# Antibody mutants against glycine cleavage system H protein

The target is glycine cleavage system H protein from *Carboxydothermus hydrogenoformans*.

Target sequence: MSVVPKDLKYSREHEWIKVDGNIGIIGITDFAQKSLGDIVFIELPGVGDEISAGDSFGVVESVKAASDLYAPVSGKVVEVNEEVIESPQLVNEDPYGKGWMIKVEISNEAELDELLSPEDYEKLLEEEGE

Starting antibody Fv, numbered sequentially along each chain: VH: EVQLVESGGGLVQPGGSLRLSCAASGFVSSHDIMNWVRQAPGKGLEWVGQIQPKRRGYTTHYAESVKGRFTISRDDSKNSLYLQMNSLKTEDTAVYYCARHSNIFGIVGLYWGQGTTVTVSS VL: DIVMTQTPLSLSVTPGQPASISCKSSQSLVDSFGNTLLNWVLQKPGQSPQRLIYEASNRDSGVPDRFSGSGSGTDFTLKISRVEAEDVGVYYCMQDFELVTFGQGTKLEIK

The predicted pose of the binder on its target:
């Protein structure tokens, strides 16, 4: 059973965002890291880069797959978690804490309304997990 | 839930042109590889071509039987896929399906539309 | 292009009996991560195709456990342990390792 914190919003591509004022903290969900298996490589944007909702902002690679990381919102990258770049397994160990990936200054707050609530994300997971 | 609906099929003479559309609903298709697959009357499934997502530069690939005559495009803002068919031949007569191929974190999905019929006949 | 060869092309089965369909690819379907990119697709009469099996052996959501896929490299098998009336249709193997190619199809009928 995947953990779905109640204080986050979710994309259909299994990214989470935690909103703190105009800043969004972004990572991948517990479901996503379990599906990938052991993560061995992560590529993230640089501070100052612009990202657009729905576009790839990076790449994650595990022992069994490589996958794009999709932006849940548009914004400017203000912080990058260098620790997960050096130690990608932190995403497996603590996807909602130490496994965070980027912080962005949100440029279009209306995009948050298109994201899934924790309850709707749980429904999505049930449909995929049958 | 997830639906793909093709349209634009019809009767056309050899040498003619048609444009097929595929509208997606219930999901955002912009991350997915989108395919066209056809099935001639009484025959099996035949892949026609695909278009890669925006991340991959919208690169297209085609089966040899249609290369140079068919063009695949997509409009992600309308969640739509298109097939422009030129220089049509009688052997292009088929039901045309759009198919969504997703792979997100190793989770592989494949979804099909209902099909639209193209008949190329004198 | 990768050629997919299916046998048999037609099968007539008494309800409750097993069925087996073979598929052979002209080259390995194993990617650099070790995943086998072979799918089984069913087209029931009058319907659109639907995927049954992905990555050689994984059942898609909602597919009954009487369907199983096996094989590696170039040789693949779809088995139905106990055929039911609703299993009628045409079964295709499909590779998505390099673009997409289908086998010729196997028509399953009930005796």
């Amino acid at each position: 059973m995947s953990v779905v914190p109640k204080d986050l919003k979710y994309s259909r591509e299994h990214e989470w965002i935690k909103v703190d004022g105009n800043i969004g903290i972004i990572g991948i969900t517990d479901f996503a890291q379990k599906s990938l298996g052991d993560i061995v490589f992560i590529e993230l944007p640089g501070v100052g880069d612009e990202i657009s909702a729905g576009d790839s902002f990076g790449v994650v690679e595990s022992v069994k797959a490589a996958s794009d990381l999709y932006a849940p919102v548009s914004g400017k990258v203000v912080e990058v978690n260098e620790e997960v770049i050096e130690s990608p397994q932190l995403v497996n160990e603590d996807p909602y804490g130490k496994g965070w990936m980027i912080k962005v200054e949100i440029s279009n707050e209306a995009e948050l309304d298109e994201l899934l609530s924790p309850e709707d994300y749980e429904k999505l997971l049930e449909e995929e997990g049958e | 839930e997830v639906q793909l609906v093709e349209s634009g099929g019809g009767l056309v003479q050899p040498g003619g042109s048609l444009r097929l559309s595929c509208a997606a609903s219930g999901f955002v298709s912009s991350h997915d590889i989108m395919n066209w697959v056809r099935q001639a009357p009484g025959k099996g499934l035949e892949w026609v071509g695909q278009i890669q997502p925006k991340r991959r530069g919208y690169t297209t690939h085609y089966a040899e039987s249609v290369k140079g005559r068919f063009t695949i495009s997509r409009d992600d803002s309308k969640n739509s896929l298109y097939l422009q068919m030129n220089s049509l031949k009688t052997e292009d007569t088929a039901v045309y399906y759009c198919a969504r191929h997703s792979n997100i974190f190793g989770i592989v999905g494949l979804y099909w539309g209902q099909g639209t019929t193209v008949t190329v006949s004198s | 292009d990768i050629v997919m060869t299916q046998t048999p092309l037609s099968l007539s089965v008494t309800p409750g009996q097993p069925a087996s369909i073979s598929c052979k690819s002209s080259q390995s379907l194993v990617d650099s991560f070790g995943n086998t990119l072979l799918n089984w697709v069913l087209q029931k009469p009058g319907q659109s195709p639907q995927r049954l099996i992905y990555e050689a052996s994984n059942r898609d959501s909602g597919v009954p456990d009487r369907f199983s896929g096996s094989g590696s490299g170039t040789d693949f098998t779809l088995k139905i342990s106990r055929v039911e009336a609703e299993d009628v249709g045409v079964y295709y193997c499909m590779q998505d390792f390099e673009l997409v190619t289908f086998g010729q199809g196997t028509k399953l009928e009930i005796k």

All structures and mutational effects described here come from computation, and none has been measured experimentally.

## The VH CDR-H3 and CDR-H2 loops

Mutating VH isoleucine 107 to phenylalanine is predicted to be deleterious. In the starting design, Ile107 rests against target Phe31 and Ser35, both in a helix. The larger, rigid ring may fit poorly there, but the mutant cannot be placed reliably on the target, so this remains an inference. The starting design stays the current lead.

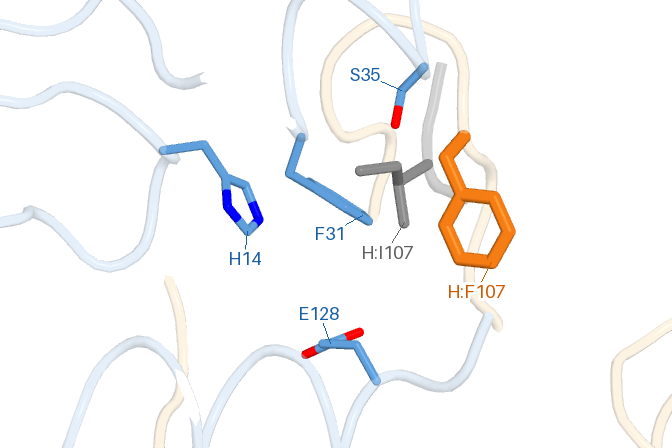
VH isoleucine 107 to phenylalanine beside target Phe31 and Ser35, with the old side chain in gray, the new one in orange and target residues in blue. The close-ups each come from a single predicted structure, whose polar contacts are dashed; the discussion ignores those that don't recur across predictions.

Changing VH arginine 55 to leucine is predicted to be beneficial. Arg55 forms a salt bridge with target Asp68 and a hydrogen bond with target Ser56. Leucine gives up both and lies against target Ser56 and Tyr70, while neighboring VH Arg56 takes over the pairing with Asp68. The interface thus appears to gain nonpolar packing without sacrificing the ion pair. This mutant becomes the current lead.

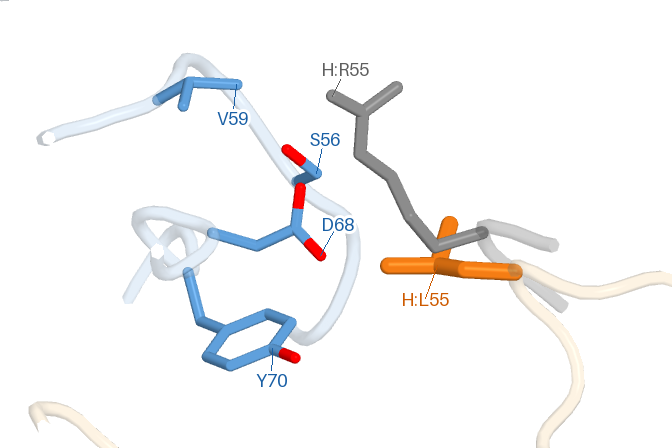
VH arginine 55 to leucine, with target Ser56, Asp68 and Tyr70.

A mutant combining VH isoleucine 104 to tryptophan with VL serine 61 to histidine comes out behind in the prediction. Ile104 touches target Glu13, whereas Ser61 only grazes target Gly129. The bulky indole may crowd CDR-H3, but no dependable model of the complex results, and neither mutation is tested alone. Both are dropped.

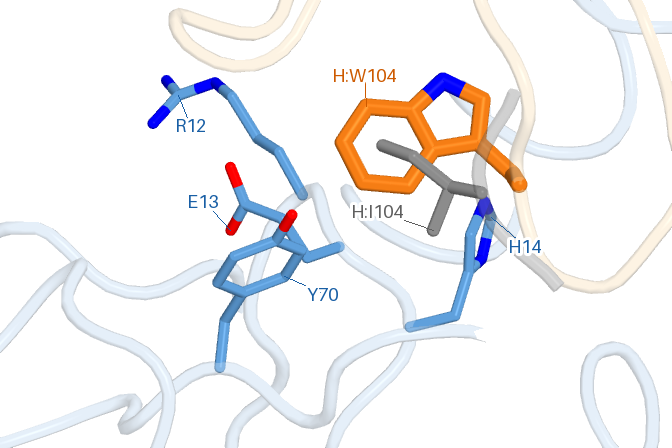
VH isoleucine 104 to tryptophan, with target Glu13, His14 and Tyr70.

## CDR-H1 and the interface rim

The pair VH phenylalanine 27 to aspartate and VL serine 32 to glutamate comes out ahead in the prediction and is carried forward. Phe27 has no persistent target contact in this background, while Asp27 reaches target Arg12, whose positive charge plausibly suits a carboxylate. VL position 32 makes no lasting contact before or after, although an indirect contribution cannot be excluded.

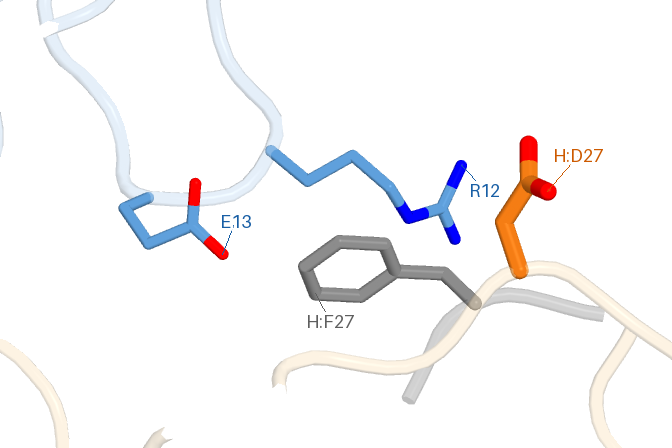
VH phenylalanine 27 to aspartate, with target Arg12 and Glu13.

With VH serine 30 to isoleucine and VH histidine 101 to glutamine, the antibody is predicted to bind more tightly, and both mutations join the current lead. Neither position engages the target steadily in either form. Nearby, VH Asp27 gains contact with target Leu124 but approaches the like charge of Glu127, and VH His31 loses its packing against target Gly54. These mixed shifts do not explain the gain.

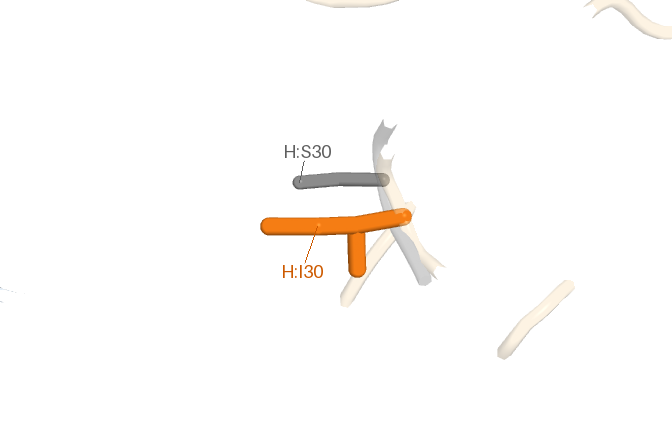
VH serine 30 to isoleucine, with no target residue near enough to be drawn.

The mutation VH histidine 31 to threonine is predicted to be deleterious. His31 spans target Glu13 and Tyr70 and hydrogen-bonds to the backbone of target Gly54. Threonine keeps only the Tyr70 contact, probably because it is too short to bridge the site. VH Ile30 picks up contacts with Glu13 and Gly54, apparently without compensating, and VH Asp27 withdraws from target Leu124 and Glu127. His31 is retained.

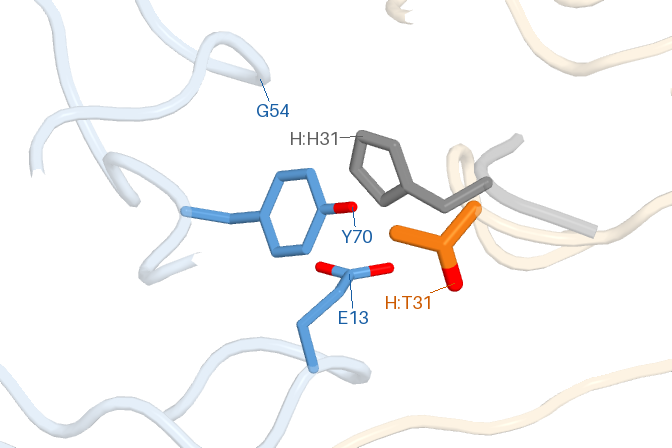
VH histidine 31 to threonine, with target Glu13, Gly54 and Tyr70.

## The hydrophobic pocket and its surroundings

A mutant carrying VH leucine 55 to asparagine and VH phenylalanine 105 to threonine is predicted to bind far more weakly and is set aside. In the current lead, Phe105 fills a largely hydrophobic pocket formed by target His14, Ile28, Ala32, Leu36, Val60, Ser67 and Leu69. Threonine would probably leave much of it empty, while asparagine would make the contact with target Tyr70 more polar. The mutant's binding geometry is uncertain, and the two effects cannot be separated.

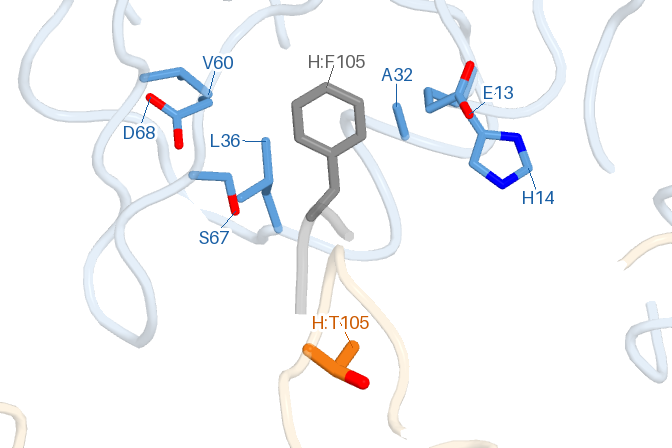
VH phenylalanine 105 to threonine, laid onto the earlier design's pose, with target His14, Ala32, Leu36, Val60 and Ser67.

Together, VH aspartate 27 to phenylalanine, VH isoleucine 107 to valine and VL valine 100 to isoleucine are predicted to be beneficial, and all are carried forward. Position 27 loses a salt bridge to target Arg12 but also sheds its charge beside target Glu127. The restored ring now lies across target Leu116, Lys123, Leu124 and Glu127, contacts it lacked earlier, which suggests that its value depends on the surrounding sequence. VH Ser29 also gains contact with target Glu13. Val107 keeps target Phe31 but loses Ser35, and VL position 100 has no stable contact in either form. No single mutation can be given the credit.

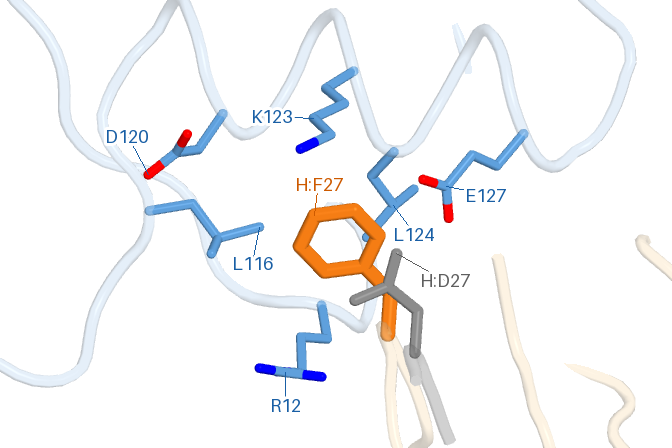
VH aspartate 27 to phenylalanine, with target Arg12, Leu116, Lys123, Leu124 and Glu127.

Combining VH leucine 55 to lysine with VL valine 30 to leucine puts the mutant far behind in the prediction. Leu55 contacts target Asp55, Ser56 and Tyr70. Lysine retains only Tyr70, adding a hydrogen bond to it and a salt bridge to target Asp68. These bonds may not repay the lost packing and the cost of desolvating a charge. Elsewhere, VH Phe27 trades target Leu116 and Lys123 for Arg12, and VH Ser29 loses target Glu13. VL position 30 has no steady partner on the target but could act indirectly. Neither mutation is kept.

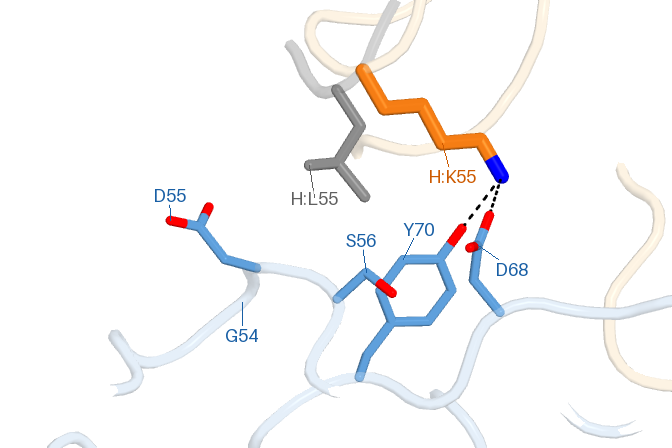
VH leucine 55 to lysine, with target Asp55, Ser56, Asp68 and Tyr70.

## The surface around target Lys64

Mutating VL phenylalanine 33 to valine gives an antibody predicted to bind more weakly. The ring, in CDR-L1, covers target Glu61, Lys64, Ala65 and Ala66, whereas valine reaches only Lys64. This stretch of strand and loop seems to favor a broad, flat side chain, and Phe33 stays.

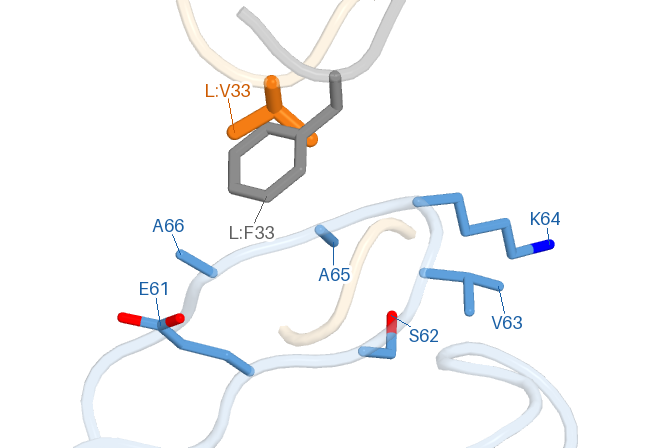
VL phenylalanine 33 to valine, with target Glu61, Lys64, Ala65 and Ala66.

The mutant with VH glycine 106 to tyrosine and VH valine 107 to isoleucine is predicted to bind more tightly and becomes the current lead. Gly106 merely brushes target Ser67. Tyr106 lies against target Ser35, Lys64 and Ala65 and makes a backbone hydrogen bond to Ser35. Ile107 extends beyond target Phe31 to His14 and Ser35. In addition, VH Ile104 reaches target Tyr70, and VH Phe105 gains a backbone hydrogen bond to Ser35. Jointly, the mutations appear to seat CDR-H3 more fully.

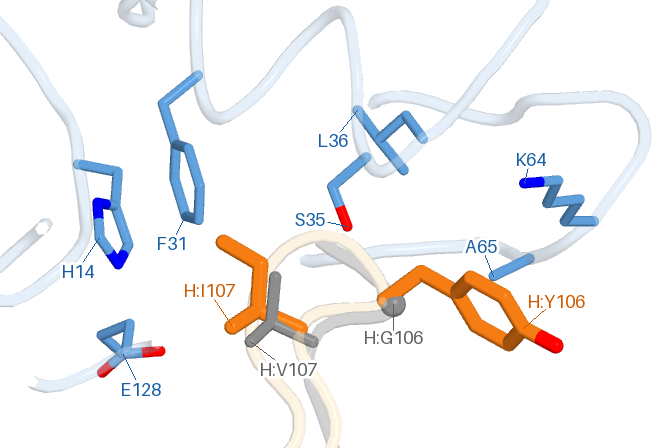
VH glycine 106 to tyrosine and valine 107 to isoleucine, with target His14, Phe31, Ser35, Lys64 and Ala65.

## Ring side chains in CDR-H1 and CDR-H3

Introducing VH phenylalanine 27 to tryptophan, VH valine 28 to tyrosine and VH serine 29 to phenylalanine is predicted to be strongly deleterious. Trp27 leaves the patch around target Leu124 for Arg12, Glu13 and Leu115. Tyr28 turns a glancing contact with target Arg12 into a fuller one and hydrogen-bonds to target Glu128, while VH His31 regains packing against target Gly54. Phe29, however, loses the serine's hydrogen bond to target Glu13 and finds no replacement. Three consecutive large rings may be more than this loop can accommodate, and the current lead is unchanged.

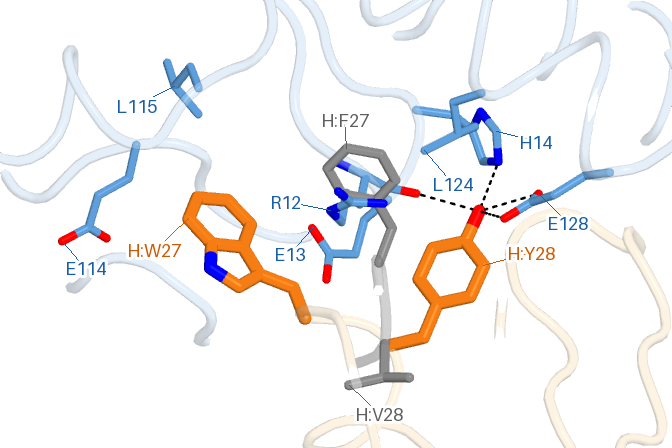
VH phenylalanine 27 to tryptophan and valine 28 to tyrosine, with the old binder laid onto the new pose beside target Arg12, Glu13, Leu115 and Glu128.

The pairing of VH histidine 31 to phenylalanine with VH tyrosine 106 to aspartate comes out far behind in the prediction and is discarded. No trustworthy placement emerges, so any explanation rests on the old contacts. Phenylalanine cannot supply the histidine's side-chain hydrogen bond to target Gly54, and aspartate lacks the ring that covers target Lys64 and Ala65. Either loss, or both, could be responsible.

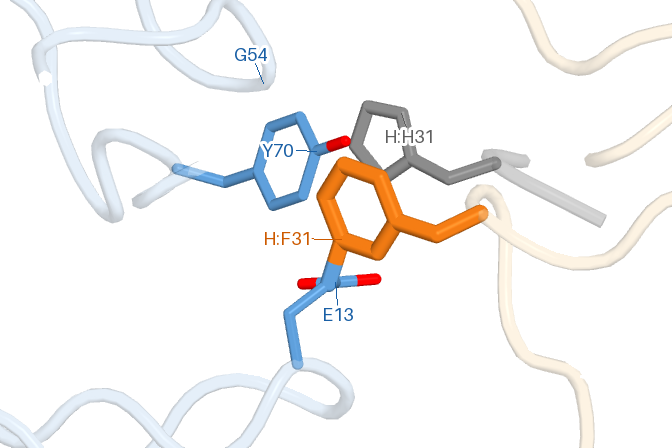
VH histidine 31 to phenylalanine, with target Glu13, Gly54 and Tyr70.

With VH phenylalanine 105 to glutamate and VH tyrosine 106 to glycine, the antibody is predicted to bind far more weakly. The complex cannot be modelled with confidence, but in the existing arrangement glutamate would bury a charge among target Ile28, Leu36 and Val60. Glycine would remove the tyrosine's packing and could loosen the loop. Neither mutation is adopted.

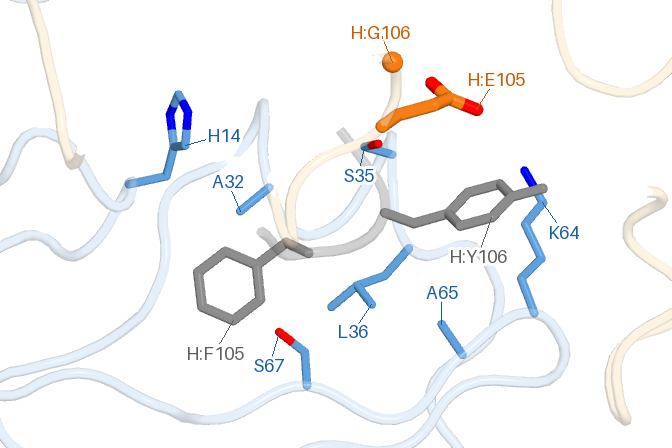
VH phenylalanine 105 to glutamate and tyrosine 106 to glycine, laid onto the earlier design's pose, with target His14, Ser35, Leu36, Lys64 and Ser67.

## The whole interface

The best design overall is the lead obtained with VH Tyr106 and Ile107. It comes out far ahead of the start in the prediction, with a confidently modelled interface. It differs from the start at VH Ile30, Leu55, Gln101 and Tyr106 and at VL Glu32 and Ile100, while VH positions 27 and 107 have returned to their original residues.

Its sequence: VH: EVQLVESGGGLVQPGGSLRLSCAASGFVSIHDIMNWVRQAPGKGLEWVGQIQPKLRGYTTHYAESVKGRFTISRDDSKNSLYLQMNSLKTEDTAVYYCARQSNIFYIVGLYWGQGTTVTVSS VL: DIVMTQTPLSLSVTPGQPASISCKSSQSLVDEFGNTLLNWVLQKPGQSPQRLIYEASNRDSGVPDRFSGSGSGTDFTLKISRVEAEDVGVYYCMQDFELITFGQGTKLEIK

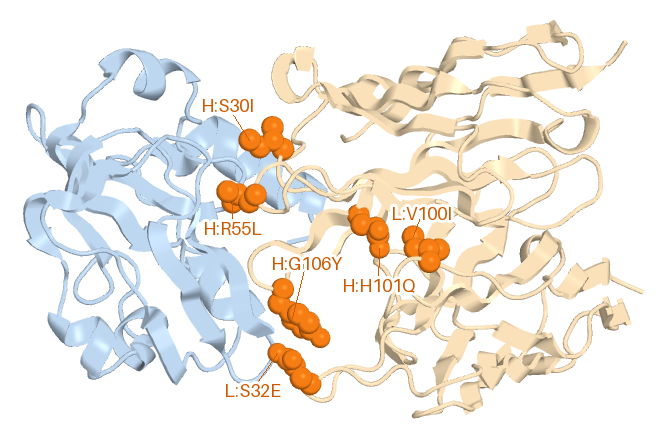
The whole final complex, with the target in pale blue, the binder in pale orange and side chains that differ from the start as orange spheres.

The predictions favor an interface centered on CDR-H3. VH Phe105 fills the hydrophobic pocket, Tyr106 spreads toward target Lys64, and isoleucines at 104 and 107 flank them, with backbone hydrogen bonds tying the loop to target Ser35 and Ser67. Around this center, they favor an aromatic ring at VL 33, leucine at VH 55 with Arg56 pairing with target Asp68, and a histidine at VH 31 that both packs and hydrogen-bonds. VH Phe27 against target Leu124 and a small, polar VH Ser29 also fit, although the evidence for them comes from combined mutations.

The predictions disfavor phenylalanine at VH 107 and short replacements at VH 31 or VL 33. With less certainty about individual causes, they also argue against polar or charged residues at VH 55 and 105, aspartate or glycine at VH 106, tryptophan at VH 104, and a run of bulky aromatics at VH 27 to 29.